Substitutions in a minibinder against a DUF3316 domain-containing protein

Target, a DUF3316 domain-containing protein from Gammaproteobacteria: MHNLRPLNFSKKLTCSLNAILLTLTLTIVNQAVADETTIVTIPTMNDARVFAEFKDKMPAVVNYFTKSTEEDVIGFYQKEYGQALNQERKRGRLTLNFSQEKHDIRVVISQQNHLRQVDVIIENSTSK

Starting minibinder, 64 residues: DIEEEIKELLKELGLEGVTPESVGPISYLMIRMLLTSEIMNGNLSEEDKEEVKKEVIEILKKYQ

Backbone model:
């Protein structure tokens, strides 16, 4: 007498075969896939003192400080990413937005004593 | 101490629940960078505070 309704699983004992294969496959694939999506290189000024960096997935973020002027930083990123789509200043904080084919880039420049704080945020573009 | 000033500003904005633990490290870093810049600017009117609060909320919505 066999219950067509598998007690736990039609999923059940196929479970032992598939679990073994799945486990091995997932282990290998997970490692490879994680590496595939990492690195978006975020360029920084030559004298950057990086305080925080998250580049192993999107959004990729770098926070650094530089002695360079606001104008120098603007020029650096416009050389890298082209003319900013827009610039917005709020109170003293300048935000530049750029678009490259698959990425949206936001650069935020603010004063920190005698240095500039620079934040670069890169996200995957959700094309429209 | 900049961290205390950040906490006080969050309280003034009605966002006391924003902590590294509650919003995650990337969201908190972006909020911290924003608030540090605004504290150093030093000229927050009540209108400016409302704009900053909206910017914090946008960060929270975007990085879920």
């Amino acid at each position: 007498m066999h219950n067509l309704r598998p007690l736990n699983f039609s999923k059940k004992l196929t479970c032992s075969l598939n679990a073994i294969l799945l486990t091995l496959t997932l282990t290998i694939v997970n490692q490879a896939v994680a590496d595939e999506t990492t690195i978006v290189t975020i360029p920084t000024m030559n004298d950057a003192r990086v305080f925080a960096e998250f580049k192993d997935k999107m959004p990729a973020v770098v926070n650094y400080f530089t002695k360079s002027t606001e104008e120098d930083v603007i020029g650096f990123y416009q050389k890298e990413y082209g003319q900013a789509l827009n610039q917005e200043r709020k109170r003293g904080r300048l935000t530049l937005n750029f678009s490259q084919e698959k990425h949206d880039i936001r650069v935020v420049i603010s004063q920190q004593n005698h240095l500039r704080q620079v934040d670069v945020i890169i996200e995957n573009s959700t094309s429209k | 101490d900049i961290e205390e000033e950040i906490k006080e500003l969050l309280k003034e904005l009605g966002l006391e629940g924003v902590t590294p633990e509650s919003v995650g490290p990337i969201s908190y870093l972006m909020i911290r960078m924003l608030l540090t810049s605004e504290i150093m600017n030093g000229n927050l009117s009540e209108e400016d505070k409302e704009e900053v609060k909206k910017e914090v909320i946008e960060i929270l919505k975007k990085y879920q």

The site lay mostly on the target's strands. The binder's second helix ran from a nonpolar patch (target Ala52, Phe54, Pro59 and Ile121) past a polar group (Asn63, Gln117 and Asp119) to target Arg91 and Arg93. Its third helix also met those arginines and ended near target Arg106 and Glu123.

All structures here were generated by a model, and the effects on binding were predicted from them, not measured. Each step made one substitution in the working design, meaning the best design up to that point.

1. Binder Glu38, on the second helix, was changed to Arg. The glutamate had rested against target Arg91 and formed salt bridges with Arg91 and Arg93. Predicted affinity was lower. The variant could not be placed reliably, so its contacts were unknown, but a positive charge facing two arginines probably turned attraction into repulsion.

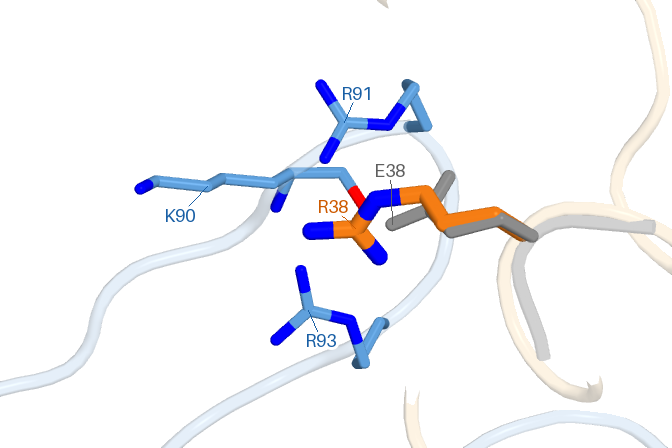
Glu38 to Arg, overlaid on the earlier pose, with the old side chain in gray, the new one in orange and target Lys90, Arg91 and Arg93 in blue. These views use one predicted model apiece and draw its polar contacts as dashes; the discussion ignores those that don't recur across predictions.

2. The same Glu38, partner to both target arginines, was changed to Phe. This variant was predicted to bind worse, and its position on the target was uncertain. An aromatic ring can stack against arginine, but that apparently did not make up for the lost negative charge.

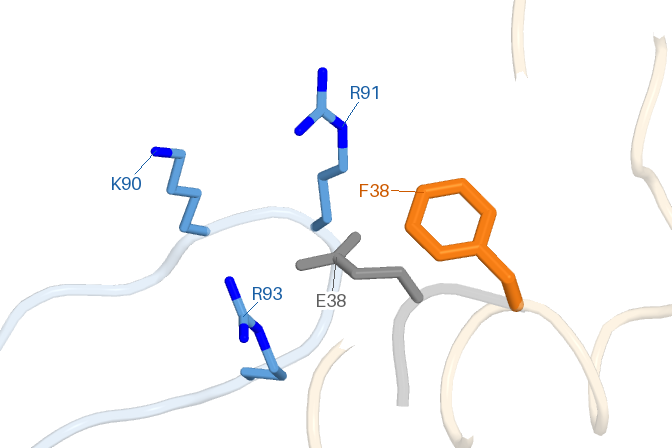
Glu38 to Phe, with target Lys90, Arg91 and Arg93.

3. On the third helix, binder Glu55 was changed to Lys. It too had formed salt bridges with target Arg91 and Arg93. The modelled interface deteriorated, and no dependable binding arrangement emerged. Reversing a charge beside this basic patch was the likely cause.

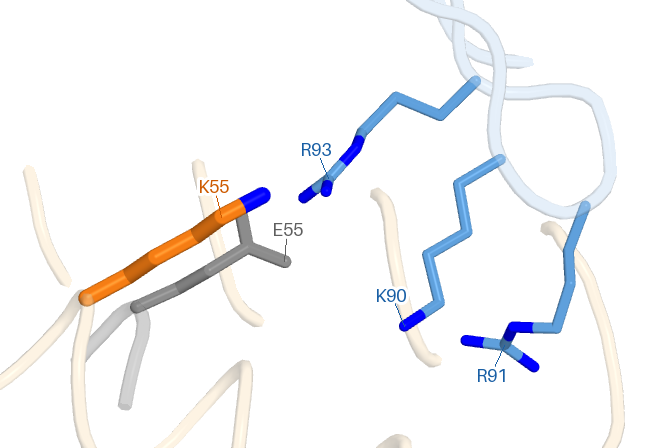
Glu55 to Lys, with target Lys90, Arg91 and Arg93.

4. Binder Glu55 to His exchanged that same salt-bridging carboxylate for a mostly neutral ring. Predicted affinity fell, and the model gave no trustworthy view of the histidine's contacts. Together with step 3, this suggested that losing the acid was costly even without a full charge reversal.

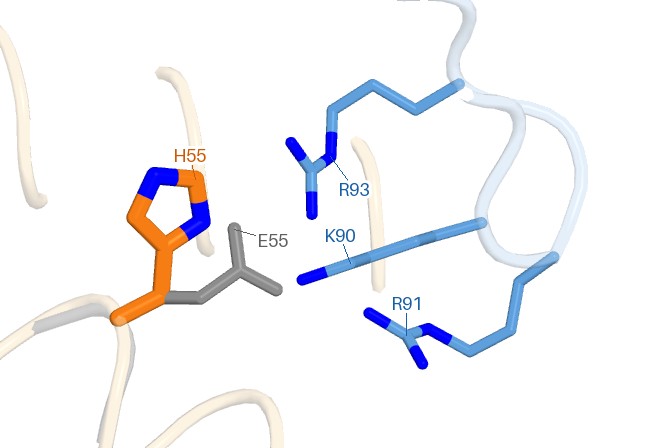
Glu55 to His, overlaid on the earlier pose, with target Lys90, Arg91 and Arg93.

5. Binder Val52, a third-helix residue that only grazed target Arg91, was changed to Arg. The result was predicted to bind worse. Its placement was unresolved, though a long, positive side chain may have crowded or repelled the target arginines.

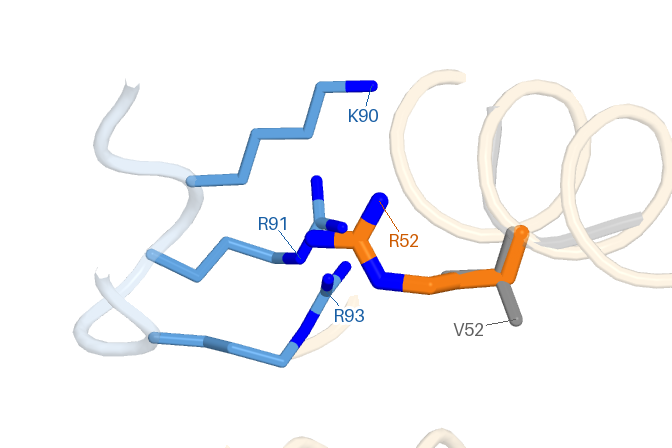
Val52 to Arg, overlaid on the earlier pose, with target Lys90, Arg91 and Arg93.

6. Binder Glu38 to Tyr put a phenol in place of the acid that bridged target Arg91 and Arg93. Predicted affinity was lower, with no well-defined bound position. Arg, Phe and Tyr had now all fallen short here, pointing to the missing carboxylate as their shared problem.

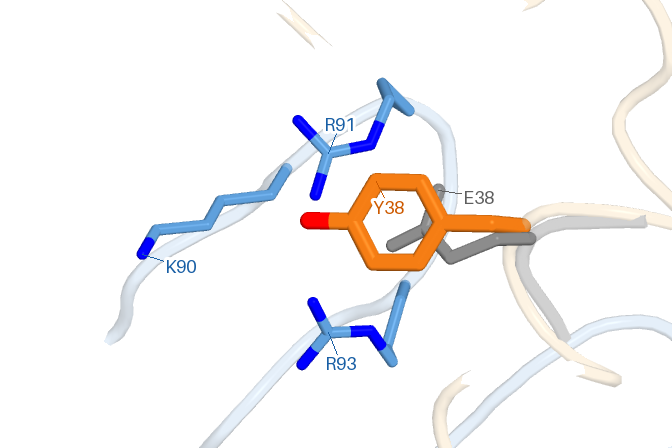
Glu38 to Tyr, overlaid on the earlier pose, with target Lys90, Arg91 and Arg93.

7. Near the end of the third helix, binder Tyr63 was changed to Asn. The tyrosine had lain against target Pro59 and Glu123 and hydrogen-bonded to Arg106 and Glu123. The modelled interface deteriorated, so the starting sequence remained the working design. No contacts could be assigned with confidence, but asparagine was probably too short to reproduce the tyrosine's packing and hydrogen bonds.

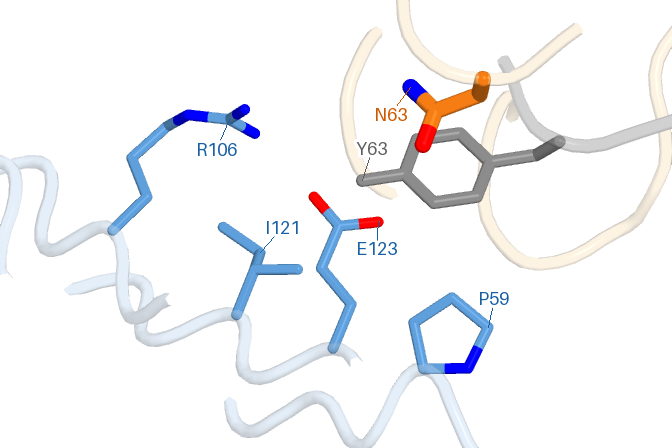
Tyr63 to Asn, with target Pro59, Arg106, Ile121 and Glu123.

8. Binder Asn41, on the second helix, was changed to Trp. The asparagine had touched target Arg91 and hydrogen-bonded to its backbone. Predicted affinity was much higher, and Trp41 was carried forward. The tryptophan gave up the hydrogen bond but lay against both Arg91 and Gly92 in the target loop. Elsewhere, binder Glu51 gained contact with target Lys90, while binder Met30 lost contact with Ile121. A broad indole probably covered this loop better than a small amide, since glycine leaves the backbone accessible.

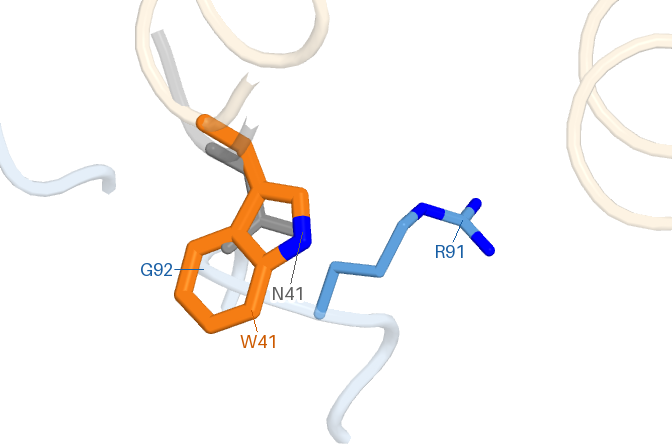
Asn41 to Trp, with target Arg91 and Gly92.

9. Binder Ser37, within the second helix, was changed to Pro. The serine had contacted target Arg93 and hydrogen-bonded to Ser110. The modelled interface deteriorated sharply. Proline touched both residues but made no hydrogen bond. The backbone bond from binder Met33 to target Gln117 also disappeared, binder Tyr63 stopped packing against Glu123, and binder Met30 shifted from Pro59 to Ile121. Such scattered changes suggested that proline, which lacks a backbone amide hydrogen, had disturbed the helix.

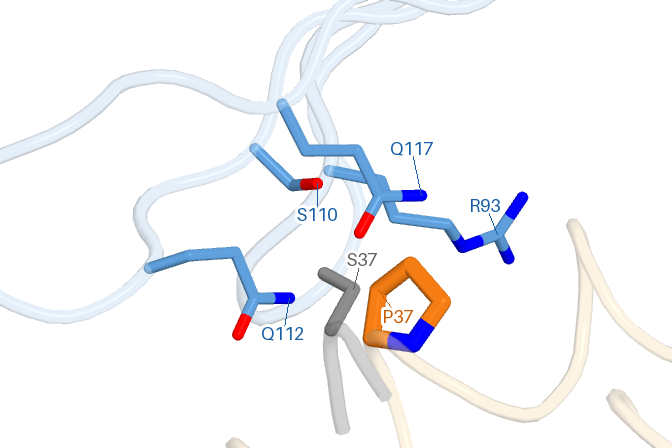
Ser37 to Pro, with target Arg93, Ser110, Gln112 and Gln117.

10. Binder Ser22, a loop residue with no persistent target contact, was changed to Thr. Predicted affinity was essentially unchanged, and the serine stayed. Threonine also remained clear of the target, so its extra methyl group presumably had nothing to engage.

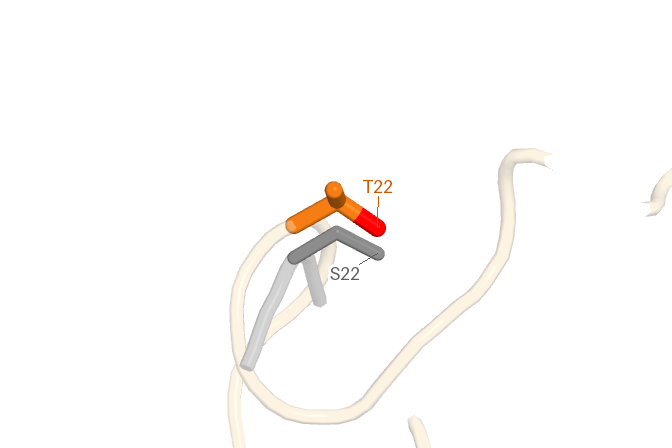
Ser22 to Thr, with no target residue near enough to be drawn.

11. Binder Lys54 to Glu reversed a charge on the third helix, where the lysine had no regular partner on the target. The variant was predicted to bind about as well and was not kept. Glutamate found no partner either, suggesting that negative charge helped only where it could reach the target's basic residues.

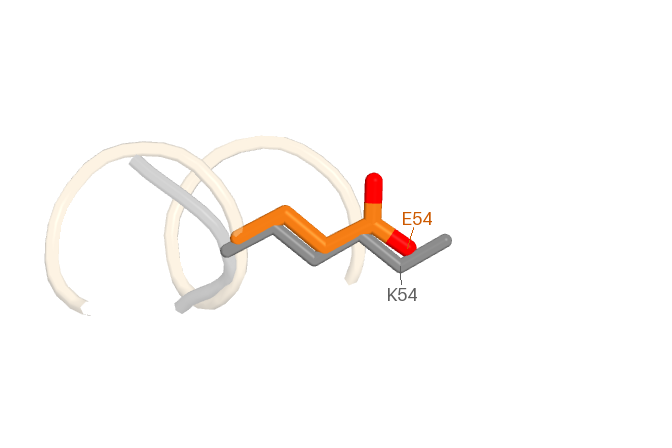
Lys54 to Glu, with no target residue within drawing range.

12. Binder Met33, on the second helix, was changed to Ser. The methionine had pressed against target Asn63 and Asp119, with a backbone hydrogen bond to Gln117. The modelled interface improved, and Ser33 joined the working design. Serine kept the backbone bond and added hydrogen bonds to Asn63, Gln117 and Asp119. Binder Leu29 gained contact with target Phe51 and Asn63, binder Met30 moved from Pro59 to Ile121, and binder Leu34 lost contact with Arg93. A small hydroxyl probably suited this polar spot better and let the helix settle differently.

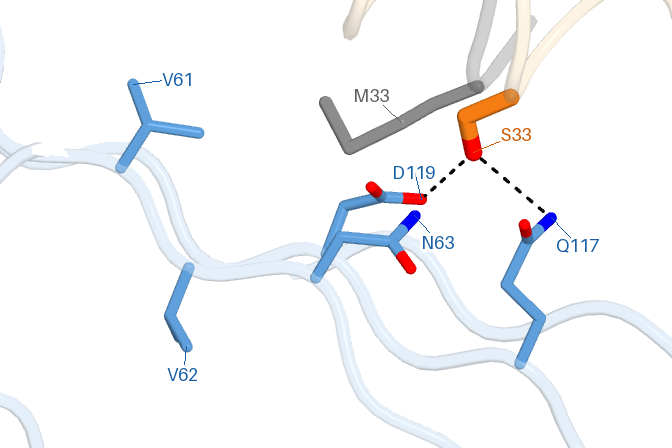
Met33 to Ser, with target Val61, Val62, Asn63, Gln117 and Asp119.

13. One helical turn along, binder Thr36 was changed to Ser. The threonine had only brushed target Gln112. This design was predicted to bind better, and Ser36 was retained. Serine made glancing contact with Gln112 and Gln117, too little to explain the gain.

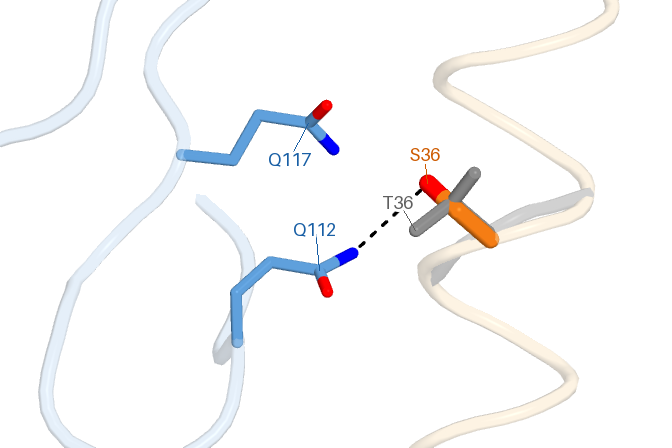
Thr36 to Ser, with target Gln112 and Gln117.

14. Binder Leu34, which in the current working design again leaned on target Arg93, was changed to Ile. Predicted affinity held about level, and leucine stayed. Isoleucine kept the Arg93 contact, although a salt bridge between binder Glu51 and target Lys90 was lost. The two similarly sized hydrocarbons appeared to do the same job.

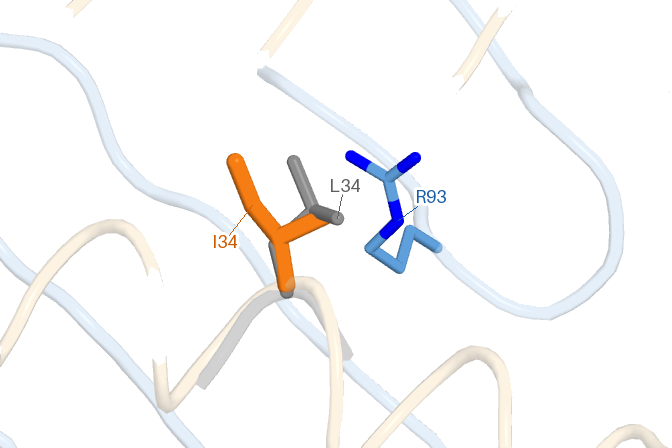
Leu34 to Ile, with target Arg93.

15. Binder Ser33 was changed to Asn. At this stage the serine hydrogen-bonded to target Gln117 and Asp119, alongside its backbone bond to Gln117. Predicted affinity dropped. Asparagine lay against both residues and kept the Asp119 and backbone bonds, but lost the side-chain bond to Gln117. Polarity alone seemed insufficient, with the larger amide probably fitting less well than the hydroxyl.

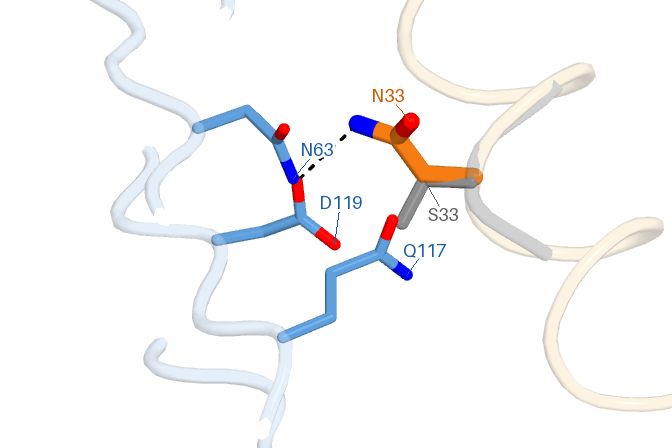
Ser33 to Asn, with target Asn63, Gln117 and Asp119.

16. Binder Ser33 to Met restored the original residue, removing the hydroxyl that bonded to target Gln117 and Asp119. The variant was predicted to bind far worse. Methionine resumed its packing against Asn63 and Asp119 and kept only the backbone hydrogen bond. This supported the reading of step 12, now with Ser36 present: the spot appeared to prefer compact hydrogen bonding to nonpolar bulk.

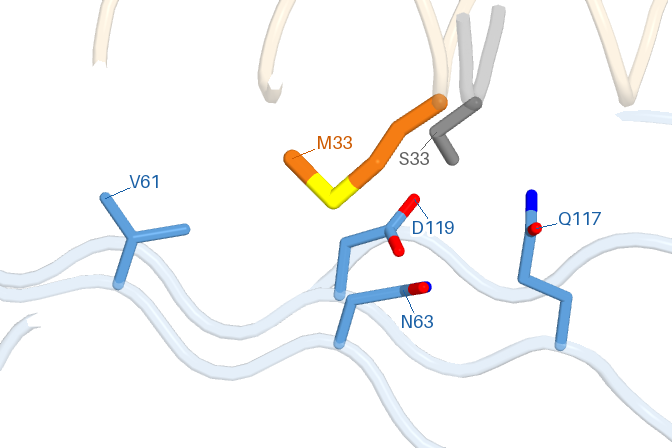
Ser33 to Met, with target Val61, Asn63, Gln117 and Asp119.

17. Early in the second helix, binder Ile26, which sat against target Phe54, was changed to Arg. The modelled interface was about as good as before, and isoleucine was kept. Arginine touched target Phe54, Lys57 and Pro59, formed a salt bridge with Asp56 and hydrogen-bonded to the Pro59 backbone. Repulsion from nearby Lys57, or the cost of ordering a flexible side chain, may have offset those additions.

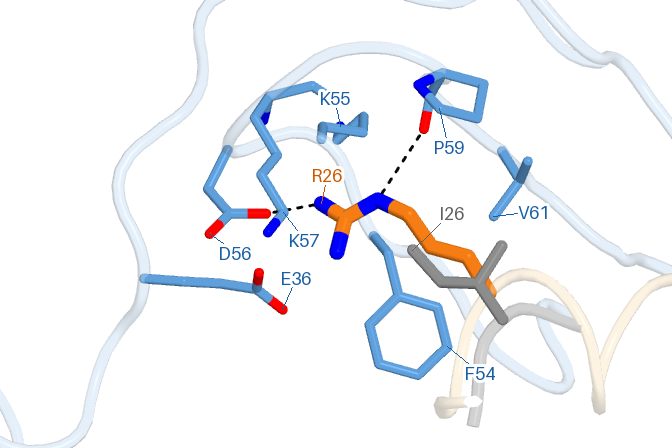
Ile26 to Arg, with target residues including Phe54, Asp56, Lys57 and Pro59.

The best design overall was the one reached in step 13, combining Asn41 to Trp, Met33 to Ser and Thr36 to Ser. Its predicted affinity was much higher than that of the starting design, and its interface was modelled with confidence.

Final minibinder: DIEEEIKELLKELGLEGVTPESVGPISYLMIRSLLSSEIMWGNLSEEDKEEVKKEVIEILKKYQ

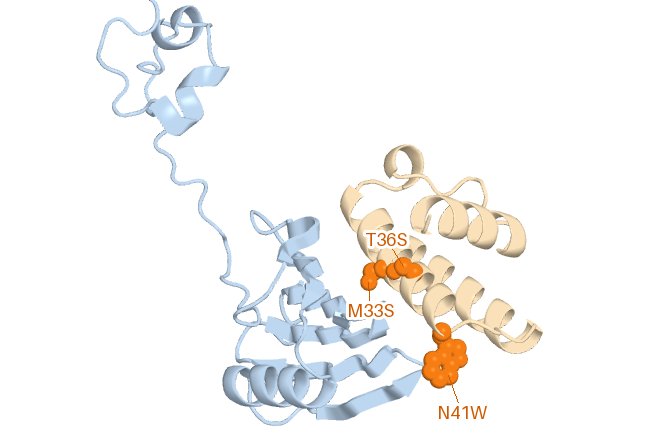
The whole final complex, with the target in pale blue, the binder in pale orange and the side chains that differ from the start as orange spheres.

Against this target, the predictions favored acidic side chains facing the basic patch of Lys90, Arg91 and Arg93. Every replacement tried for binder Glu38 or Glu55 lowered predicted affinity. Binder Asp48 and Glu51 also formed salt bridges there, though neither was varied. Beside these acids, a large aromatic residue at binder position 41, covering target Arg91 and Gly92, gave the largest predicted gain.

Opposite target Gln117 and Asp119, the predictions favored a small hydroxyl at binder position 33, where Ser outperformed both Asn and Met. Ser was also preferred to Thr at position 36, for reasons that remained unclear. At binder position 63, they favored the reach of tyrosine, whose ring and hydroxyl engaged target Pro59, Arg106 and Glu123. Binder Leu29 and Met30 supplied nonpolar packing around target Phe51, Phe54 and Ile121, but were not tested.

The substitutions tried at binder positions 22, 26, 34 and 54 made little predicted difference. The changes to avoid, according to the predictions, were removing the acids at 38 and 55, adding positive charge near target Arg91 and Arg93, enlarging Ser33, shortening Tyr63, and putting proline into the second helix at position 37.